Scientist: The target is a DUF4440 domain-containing protein from Necator americanus.

Its sequence is: MGSSPEAKSILAPLILEMKESLEEGNIDKIAAFYDPDAVFIEIGKSGVWGKEIKPKLMEWDQRLGKTTYKPTEEKYEMAGDYIIITMNVDVKSEKMGDIKMKITQIWRKSNNTYLIMHDEFAVL

The starting nanobody, numbered sequentially rather than by an antibody scheme, is: QVQLQESGGGLVQPGGSLRLSCAASGSSFTILRAGWYRQTPGNQRELVATIFRDGGIIYADSLKGRFTISRENAENTVYLQMNSLKPEDTAIYYCKYLVSLEGYGVGLYWGQGTQVTVSS

In silico complex, binder last:
């Protein structure tokens, strides 16, 4: 699957803002990226949707403590009003050490921005 | 528990049409997303189409408008209308449901697969 320069141009600023929000531990900012109908899935472990996403984000924030996130190998695909991104993320976590994640997200155009409809990840 | 029942596959000539269906049944659940994937021997399953809870749809680019996904919410059934079929569409087609089960959270369910063969 190739990578779309257009999709990257649109989504990369949002990915950076989300990274910053995650590193701040600002749950309200993180949750605001999710569409009300979004799903949040840890592959093979758990999945929540909608209003249950914010509590799950709080759970992860508590487990990880202070963090830094480094996305790598990002691949972007445009599909109409949707952008699909697949990436690896290296996380340095105060409480859990170095963690590698593989993430797939689907973002959808909403007004003048994009919101996450699907956030799926595996801890490697 | 959710059970998926796929139907509608079979042998068809090039240029023909098929309509696949996949009904979900089981305990009380909410359908969050449903879709169709296909797989040829030795390859990973590839997305064909998916439909979100709010009606938004994604199609794989390679279909060039030949396939249409739809659903009937009253019967928890998703359909794939496949037109202008070509030999390269020969594959096992799987439905995939993403559902929320009260008390258990979000789960992924795959159908058993239905063979579509496009041949003279």
């Amino acid at each position: 699957m190739g990578s779309s320069p257009e999709a990257k141009s649109i989504l990369a600023p949002l990915i950076l803002e989300m990274k910053e929000s995650l590193e701040e531990g600002n749950i309200d900012k993180i949750a605001a990226f999710y569409d009300p109908d979004a799903v949040f899935i840890e592959i093979g472990k758990s999945g929540v949707w909608g209003k249950e996403i914010k509590p799950k984000l709080m759970e992860w924030d508590q487990r990880l403590g202070k963090t830094t996130y480094k996305p790598t190998e990002e691949k972007y695909e445009m599909a109409g009003d949707y952008i699909i991104i697949t990436m690896n993320v290296d996380v340095k976590s105060e409480k859990m050490g170095d963690i590698k994640m593989k993430i797939t997200q689907i973002w959808r155009k909403s007004n003048n921005t994009y919101l996450i409809m699907h956030d799926e990840f595996a801890v490697l | 528990q959710v059970q998926l029942q796929e139907s509608g596959g079979g042998l068809v000539q090039p240029g023909g049409s098929l309509r696949l269906s996949c009904a979900a049944s089981g305990s009380s659940f909410t359908i969050l997303r449903a879709g169709w994937y296909r797989q040829t021997p030795g390859n990973q399953r590839e997305l064909v189409a998916t439909i979100f809870r709010d009606g938004g749809i994604i199609y794989a680019d390679s279909l060039k408008g030949r396939f249409t996904i739809s659903r009937e919410n009253a019967e928890n059934t998703v359909y794939l209308q496949m037109n202008s079929l070509k030999p390269e569409d020969t594959a096992i087609y799987y439905c995939k449901y993403l559902v929320s089960l009260e008390g258990y959270g979000v789960g992924l369910y795959w159908g058993q697969g239905t063979q579509v063969t496009v041949s003279s």

Colleague: Every structure here is modelled, and every effect on binding is computed from those models rather than measured.

Scientist: What happens with Arg53→Asn in the binder's CDR2 and Ser100→Thr in its CDR3?

Colleague: That design is predicted to bind far worse than the start. Binder Arg53 normally forms a salt bridge with target Asp37 and lies against target Trp49, to which binder Ser100 hydrogen-bonds. A short, neutral asparagine cannot keep the salt bridge, a plausible cost, but the mutant has no reliable placement and either mutation could contribute.

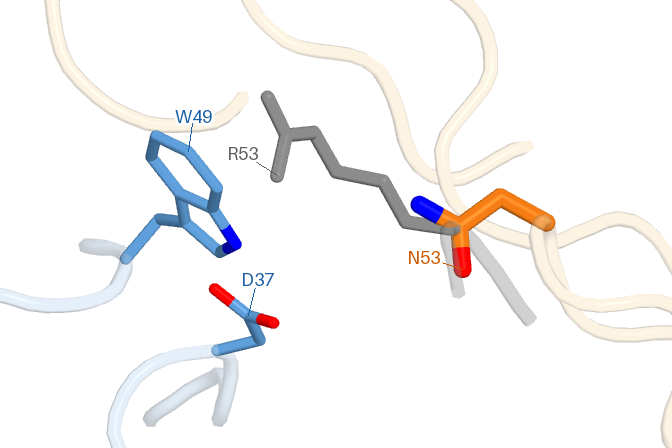
Arg53→Asn near target Asp37 and Trp49, with the old side chain gray, the new one orange and target residues blue. Here and below, any dashes link polar atoms that lie close in one sampled model; the discussion ignores those that don't recur across predictions.

Scientist: How about Leu98→Lys with Ser100→Asn, both in CDR3?

Colleague: The calculation strongly disfavors them. Binder Leu98 rests on target Val39 and Ile41, where lysine would probably bury a charge among hydrophobic groups. Replacing Ser100 may also disturb its hydrogen bond to target Trp49. The new contacts are too uncertain to describe.

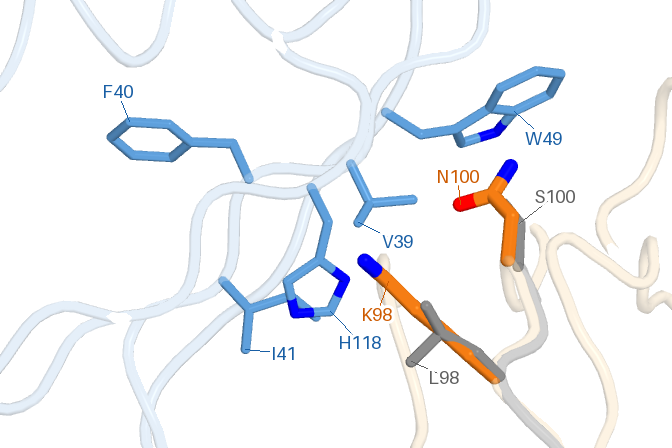
Leu98→Lys and Ser100→Asn overlaid on the earlier pose, with target Val39, Ile41 and Trp49.

Scientist: And Ile58→Trp in CDR2 with Val106→Asn in CDR3?

Colleague: This is expected to be a much weaker binder, and it finds no dependable pose. Binder Ile58 contacts target Tyr82 and Ile106, where tryptophan may be too bulky. Binder Val106 lies against target Ile41 and Gly47 through Trp49, a largely nonpolar surface that may suit asparagine poorly.

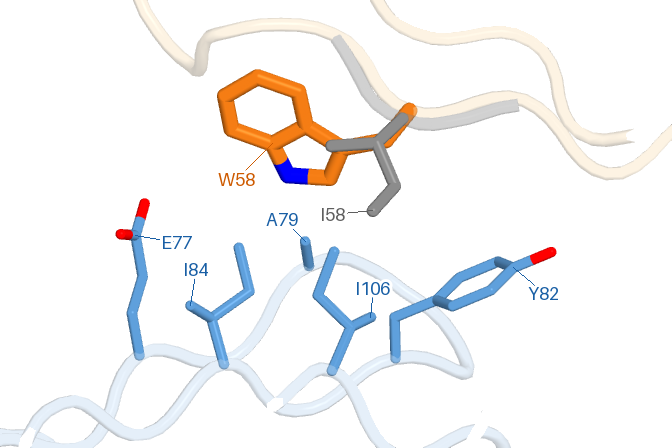
Ile58→Trp overlaid on the earlier pose, with target Ala79, Tyr82, Ile84 and Ile106.

Scientist: What does Leu32→Ile in CDR1 do alone?

Colleague: It is predicted to weaken binding. The isoleucine keeps leucine's contact with target Trp49 and adds target Val39, while binder Asp54 no longer sits near the like-charged target Asp37. Those changes look helpful, so the contacts don't explain the result.

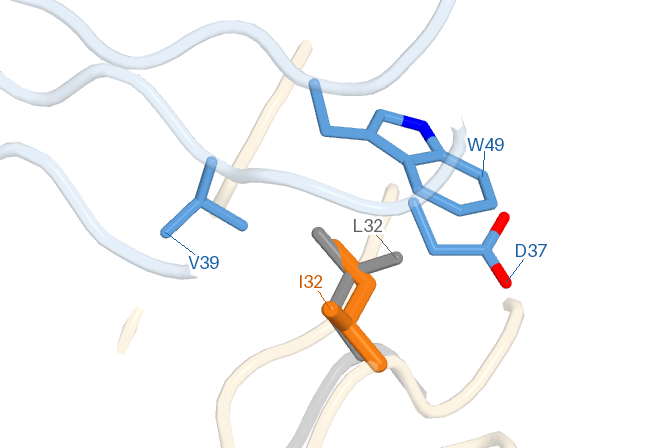
Leu32→Ile beside target Asp37, Val39 and Trp49.

Scientist: Suppose we combine Arg53→Tyr and Leu98→Pro?

Colleague: Predicted binding is far worse. Tyrosine makes no lasting contact, giving up the salt bridge to target Asp37 and the packing against target Trp49. Proline only grazes target Val39, Ile41 and His118, and may distort the backbone. A new salt bridge from binder Lys96 to target Glu120 and packing of binder Leu108 on target Ile41 evidently don't compensate.

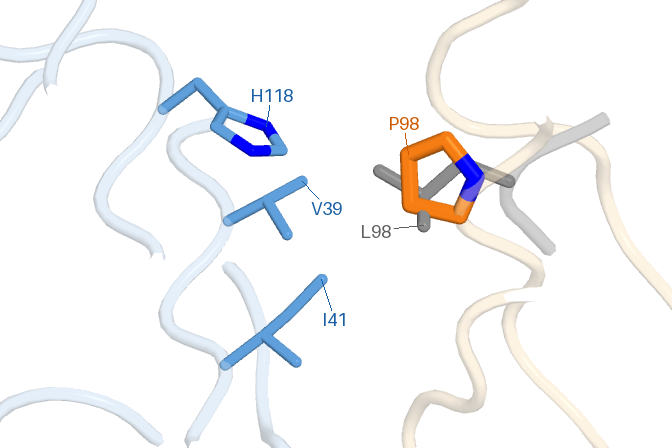
Leu98→Pro beside target Val39, Ile41 and His118.

Scientist: What about Gly56→Leu in CDR2?

Colleague: It is heavily disfavored by the calculation, so the start remains the incumbent. The glycine just brushes target Tyr82, and the mutant cannot be placed with confidence. Perhaps there is no room for leucine, or the loop needs a backbone shape that glycine adopts more easily.

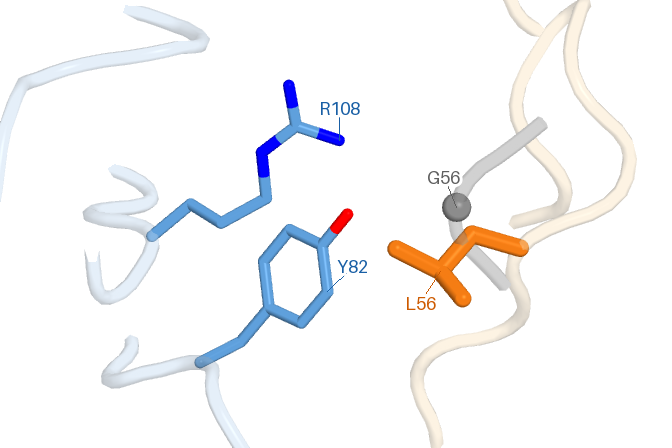
Gly56→Leu near target Tyr82 and Arg108.

Scientist: How does Ile58→Leu fare with Gly107→Asp in CDR3?

Colleague: That design is predicted to bind better and becomes the incumbent. Leu58 keeps target Tyr82 and Ile106 and also reaches Ala79 and Ile84, apparently covering this hydrophobic patch more fully. Binder position 107 has no stable contact before or after. Meanwhile binder Arg33 loses its hydrogen bond to target His118 and settles against target Val39. The contacts point to leucine, though this pair cannot separate the two effects.

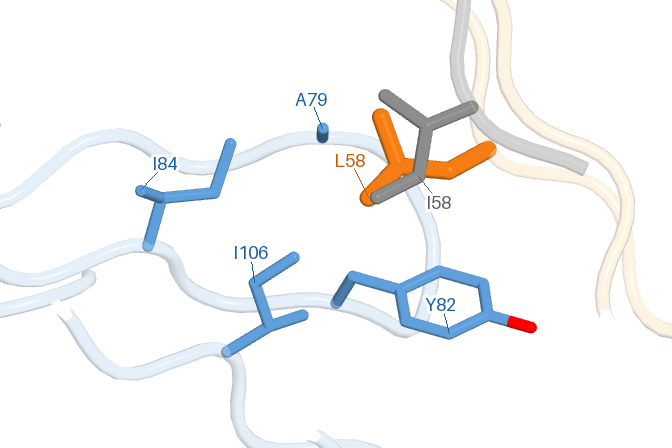
Ile58→Leu among target Ala79, Tyr82, Ile84 and Ile106.

Scientist: From there, what of Arg33→Leu in CDR1 and Asp54→Glu in CDR2?

Colleague: They are predicted to weaken binding greatly. Arginine's contact with target Val39 and hydrogen bond to the target's Met117 backbone give way to a faint touch on His118. Glu54 keeps the salt bridge to target Arg108, packs against it too, and avoids target Asp37. That looks harmless, but the blame can't be assigned from this pair.

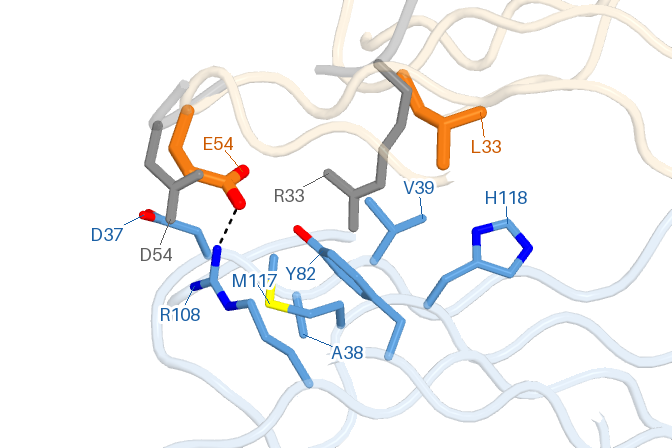
Arg33→Leu and Asp54→Glu with target Asp37, Val39, Arg108, Met117 and His118.

Scientist: And Arg33→Ser by itself?

Colleague: The calculation favors it, and Ser33 is carried forward. Serine makes no persistent target contact, so arginine's interactions appear dispensable. Accommodating that long, charged side chain may cost more than they return. Losing them is therefore unlikely to explain the previous design, leaving Leu33 itself or Glu54 as suspects.

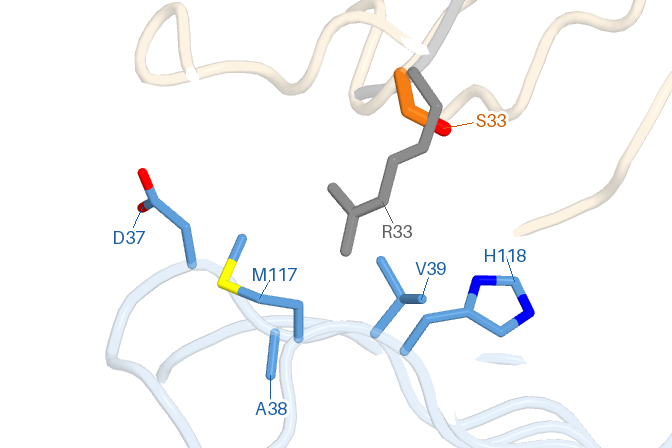
Arg33→Ser near target Val39, Met117 and His118.

Scientist: What does Leu32→Ile do in this background?

Colleague: Predicted binding is essentially unchanged, and the incumbent keeps leucine. Here leucine contacts target Val39 and Trp49, whereas isoleucine holds only Trp49. Binder Val106 picks up Val39, which may offset the loss.

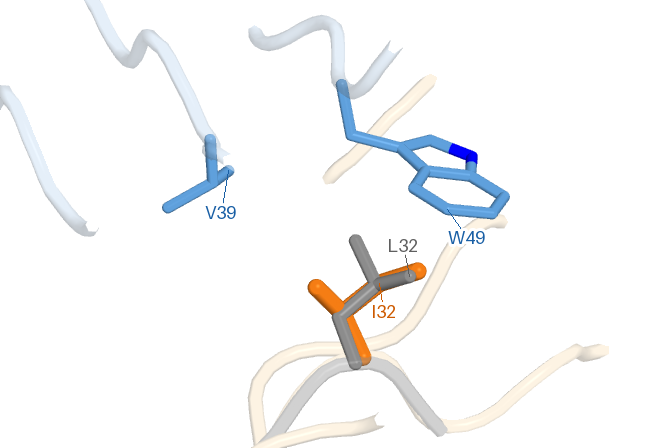
Leu32→Ile beside target Val39 and Trp49.

Scientist: What about Leu58→Ile?

Colleague: That is expected to be a weaker binder. Isoleucine retains target Tyr82 and Ile106 but loses Ala79 and Ile84. With binder Asp107 still present, this isolates leucine's advantage. The two side chains are the same size, so branching farther from the backbone probably gives the better fit.

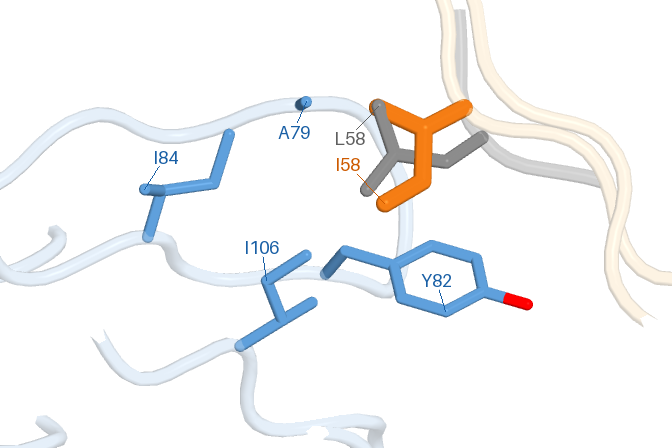
Leu58→Ile among target Ala79, Tyr82, Ile84 and Ile106.

Scientist: And Gly56→Leu together with Val106→Asn?

Colleague: The design is predicted to bind much worse, with no trustworthy pose. In the incumbent, Gly56 skims target Tyr82 and Arg108, while Val106 supplies nonpolar packing and a backbone hydrogen bond to target Gly47. Gly56→Leu is strongly disfavored alone in the starting design, so this says little about asparagine's own cost.

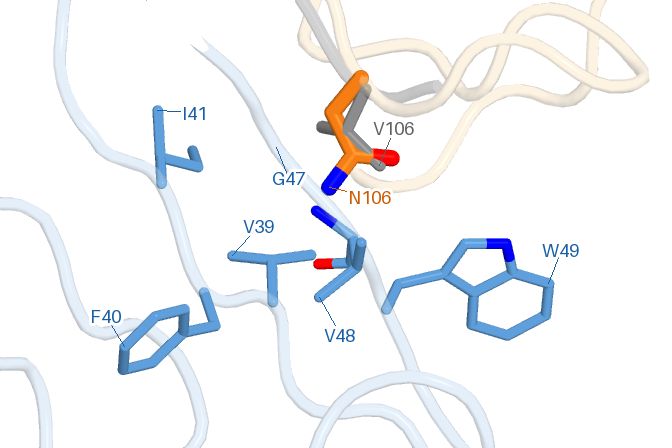
Val106→Asn overlaid on the earlier pose, with target Ile41, Gly47, Val48 and Trp49.

Scientist: How does Tyr59→Asp in CDR2 come out?

Colleague: The calculation has no real preference, so tyrosine stays. Either residue only grazes target Ala79, which may be why such different chemistry is tolerated. Binder Ser100 gains contact with target Trp49 without a clear net benefit.

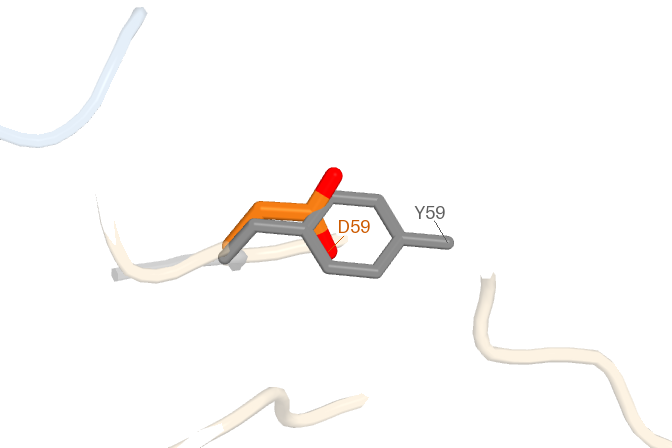
Tyr59→Asp, with no target residue close enough to be drawn.

Scientist: What if Leu32→Ile comes with Gly105→Val in CDR3?

Colleague: Together they are predicted to strengthen binding, and both enter the incumbent. Ile32 again keeps target Trp49 and loses Val39. Val105 lightly touches target Ser46 as well as the Gly47 that glycine brushes. The larger change is next door, where binder Tyr104 gains a backbone-to-backbone hydrogen bond with target Trp49 and packs against Trp49 and Lys51. In exchange, binder Leu98 and Val106 release target Ile41, and Val106 also leaves Trp49.

Since Leu32→Ile alone is neutral on the same incumbent, Val105 appears to make the difference, at least alongside Ile32. It may restrict the loop to a shape that presents Tyr104 to the target.

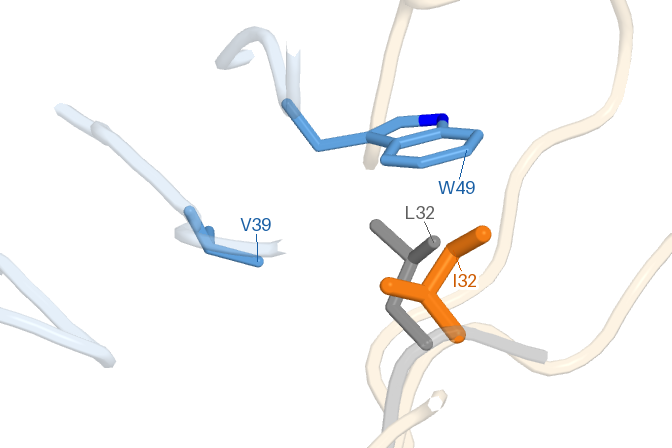
Leu32→Ile with target Val39 and Trp49.

Scientist: What follows from Tyr104→Phe in CDR3?

Colleague: It is expected to bind about equally well, and the incumbent stands. Phenylalanine preserves the backbone hydrogen bond to target Trp49 and the packing against target Trp49, Lys51 and Glu52. The tyrosine hydroxyl thus seems to add little.

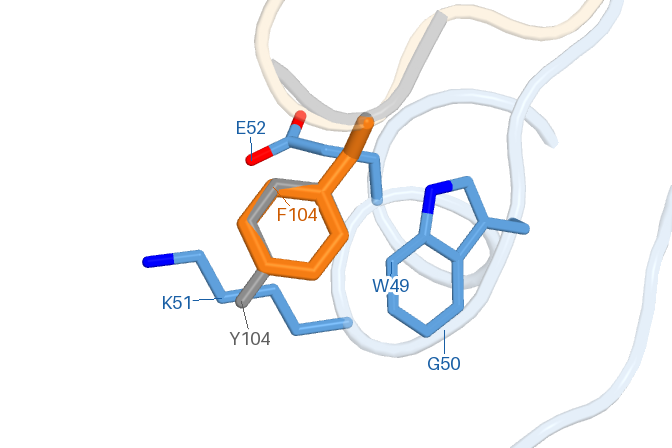
Tyr104→Phe beside target Trp49, Lys51 and Glu52.

Scientist: How about Asp54→Glu with Leu108→Asn in CDR3?

Colleague: That pair is strongly disfavored by the calculation. Glu54 again keeps the salt bridge to target Arg108 and adds packing there. Binder Asn108 retains leucine's slight contact with target Ile41 but not with Glu120. Binder Asp107 loses its packing against target Ser46, though binder Leu98 and Val106 regain target Ile41 and Trp49, respectively. These shifts don't readily explain so large a drop. Both designs containing Glu54 fare badly, which is suspicious, but neither isolates it.

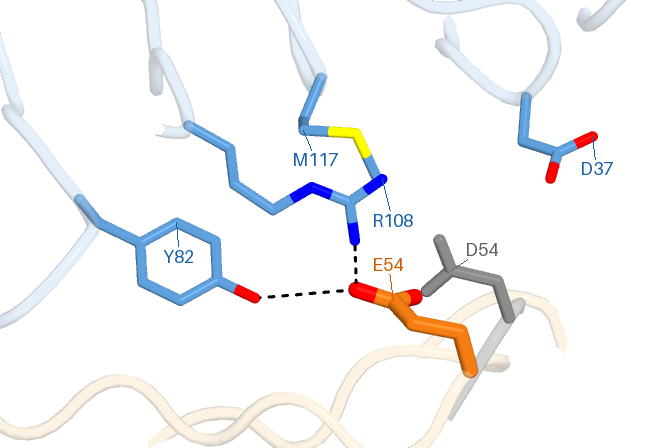
Asp54→Glu near target Asp37, Tyr82, Arg108 and Met117.

Scientist: And Tyr104→Thr with Val105→Ala?

Colleague: This design is predicted to bind worse. Threonine keeps only target Glu52, losing the packing on target Trp49 and Lys51 and the backbone hydrogen bond. Alanine merely brushes target Gly47. Binder Val106 regains Trp49, but binder Arg53 loses its salt bridge to target Asp37, and binder Asp107 its packing on target Ser46. The smaller side chains may unsettle the loop, though their separate effects are unknown.

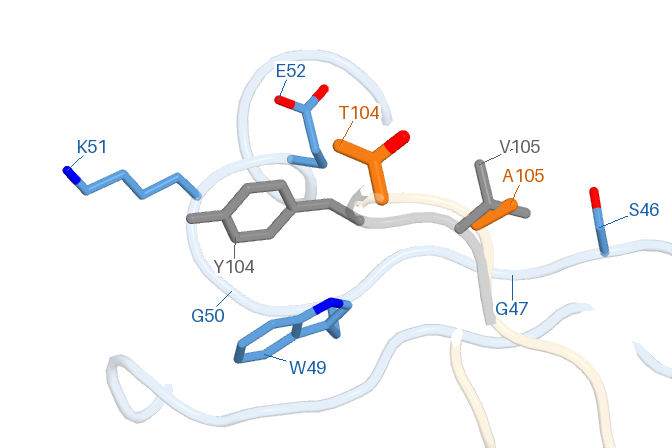
Tyr104→Thr and Val105→Ala with target Ser46, Gly47, Trp49, Lys51 and Glu52.

Scientist: Which design comes out best overall?

Colleague: The one carrying Leu32→Ile, Arg33→Ser, Ile58→Leu, Gly105→Val and Gly107→Asp. It is expected to be a much stronger binder than the start, and its interface is modelled with confidence.

Its sequence is: QVQLQESGGGLVQPGGSLRLSCAASGSSFTIISAGWYRQTPGNQRELVATIFRDGGILYADSLKGRFTISRENAENTVYLQMNSLKPEDTAIYYCKYLVSLEGYVVDLYWGQGTQVTVSS

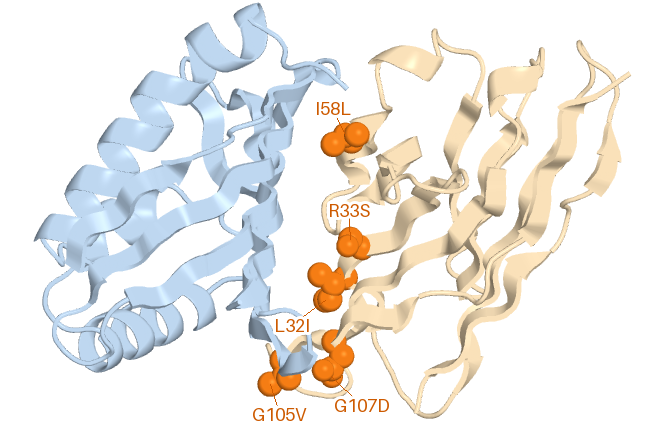
The final complex, with the target pale blue, the binder pale orange and side chains that differ from the start as orange spheres.

Scientist: So what does this target want from a binder?

Colleague: The predictions favor covering two largely hydrophobic areas. At target Tyr82 and Ile106, binder Phe52 supplies a ring, and leucine at 58 is preferred to isoleucine, reaching target Ala79 and Ile84 as well. Around target Val39 and Gly47 through Trp49, the favored design uses aliphatic residues at binder positions 32, 98 and 106, with tyrosine or phenylalanine at 104. Residues 104 and 106 also hydrogen-bond backbone to backbone with the target, an arrangement that Val105 seems to support.

Salt bridges join binder Arg53 to target Asp37, binder Asp54 to target Arg108, and binder Lys96 to target Glu120. Binder Asp107 hydrogen-bonds to target Ser46, and framework Asp61 to the backbone of target Gly80. At binder position 33, a small serine is favored over arginine despite making fewer contacts.

The predictions argue for keeping binder Gly56 rather than leucine. Less certainly, because the evidence comes from paired mutations, they argue against removing Arg53, lengthening Asp54, or placing tryptophan at 58, lysine or proline at 98, threonine at 104 or asparagine at 106.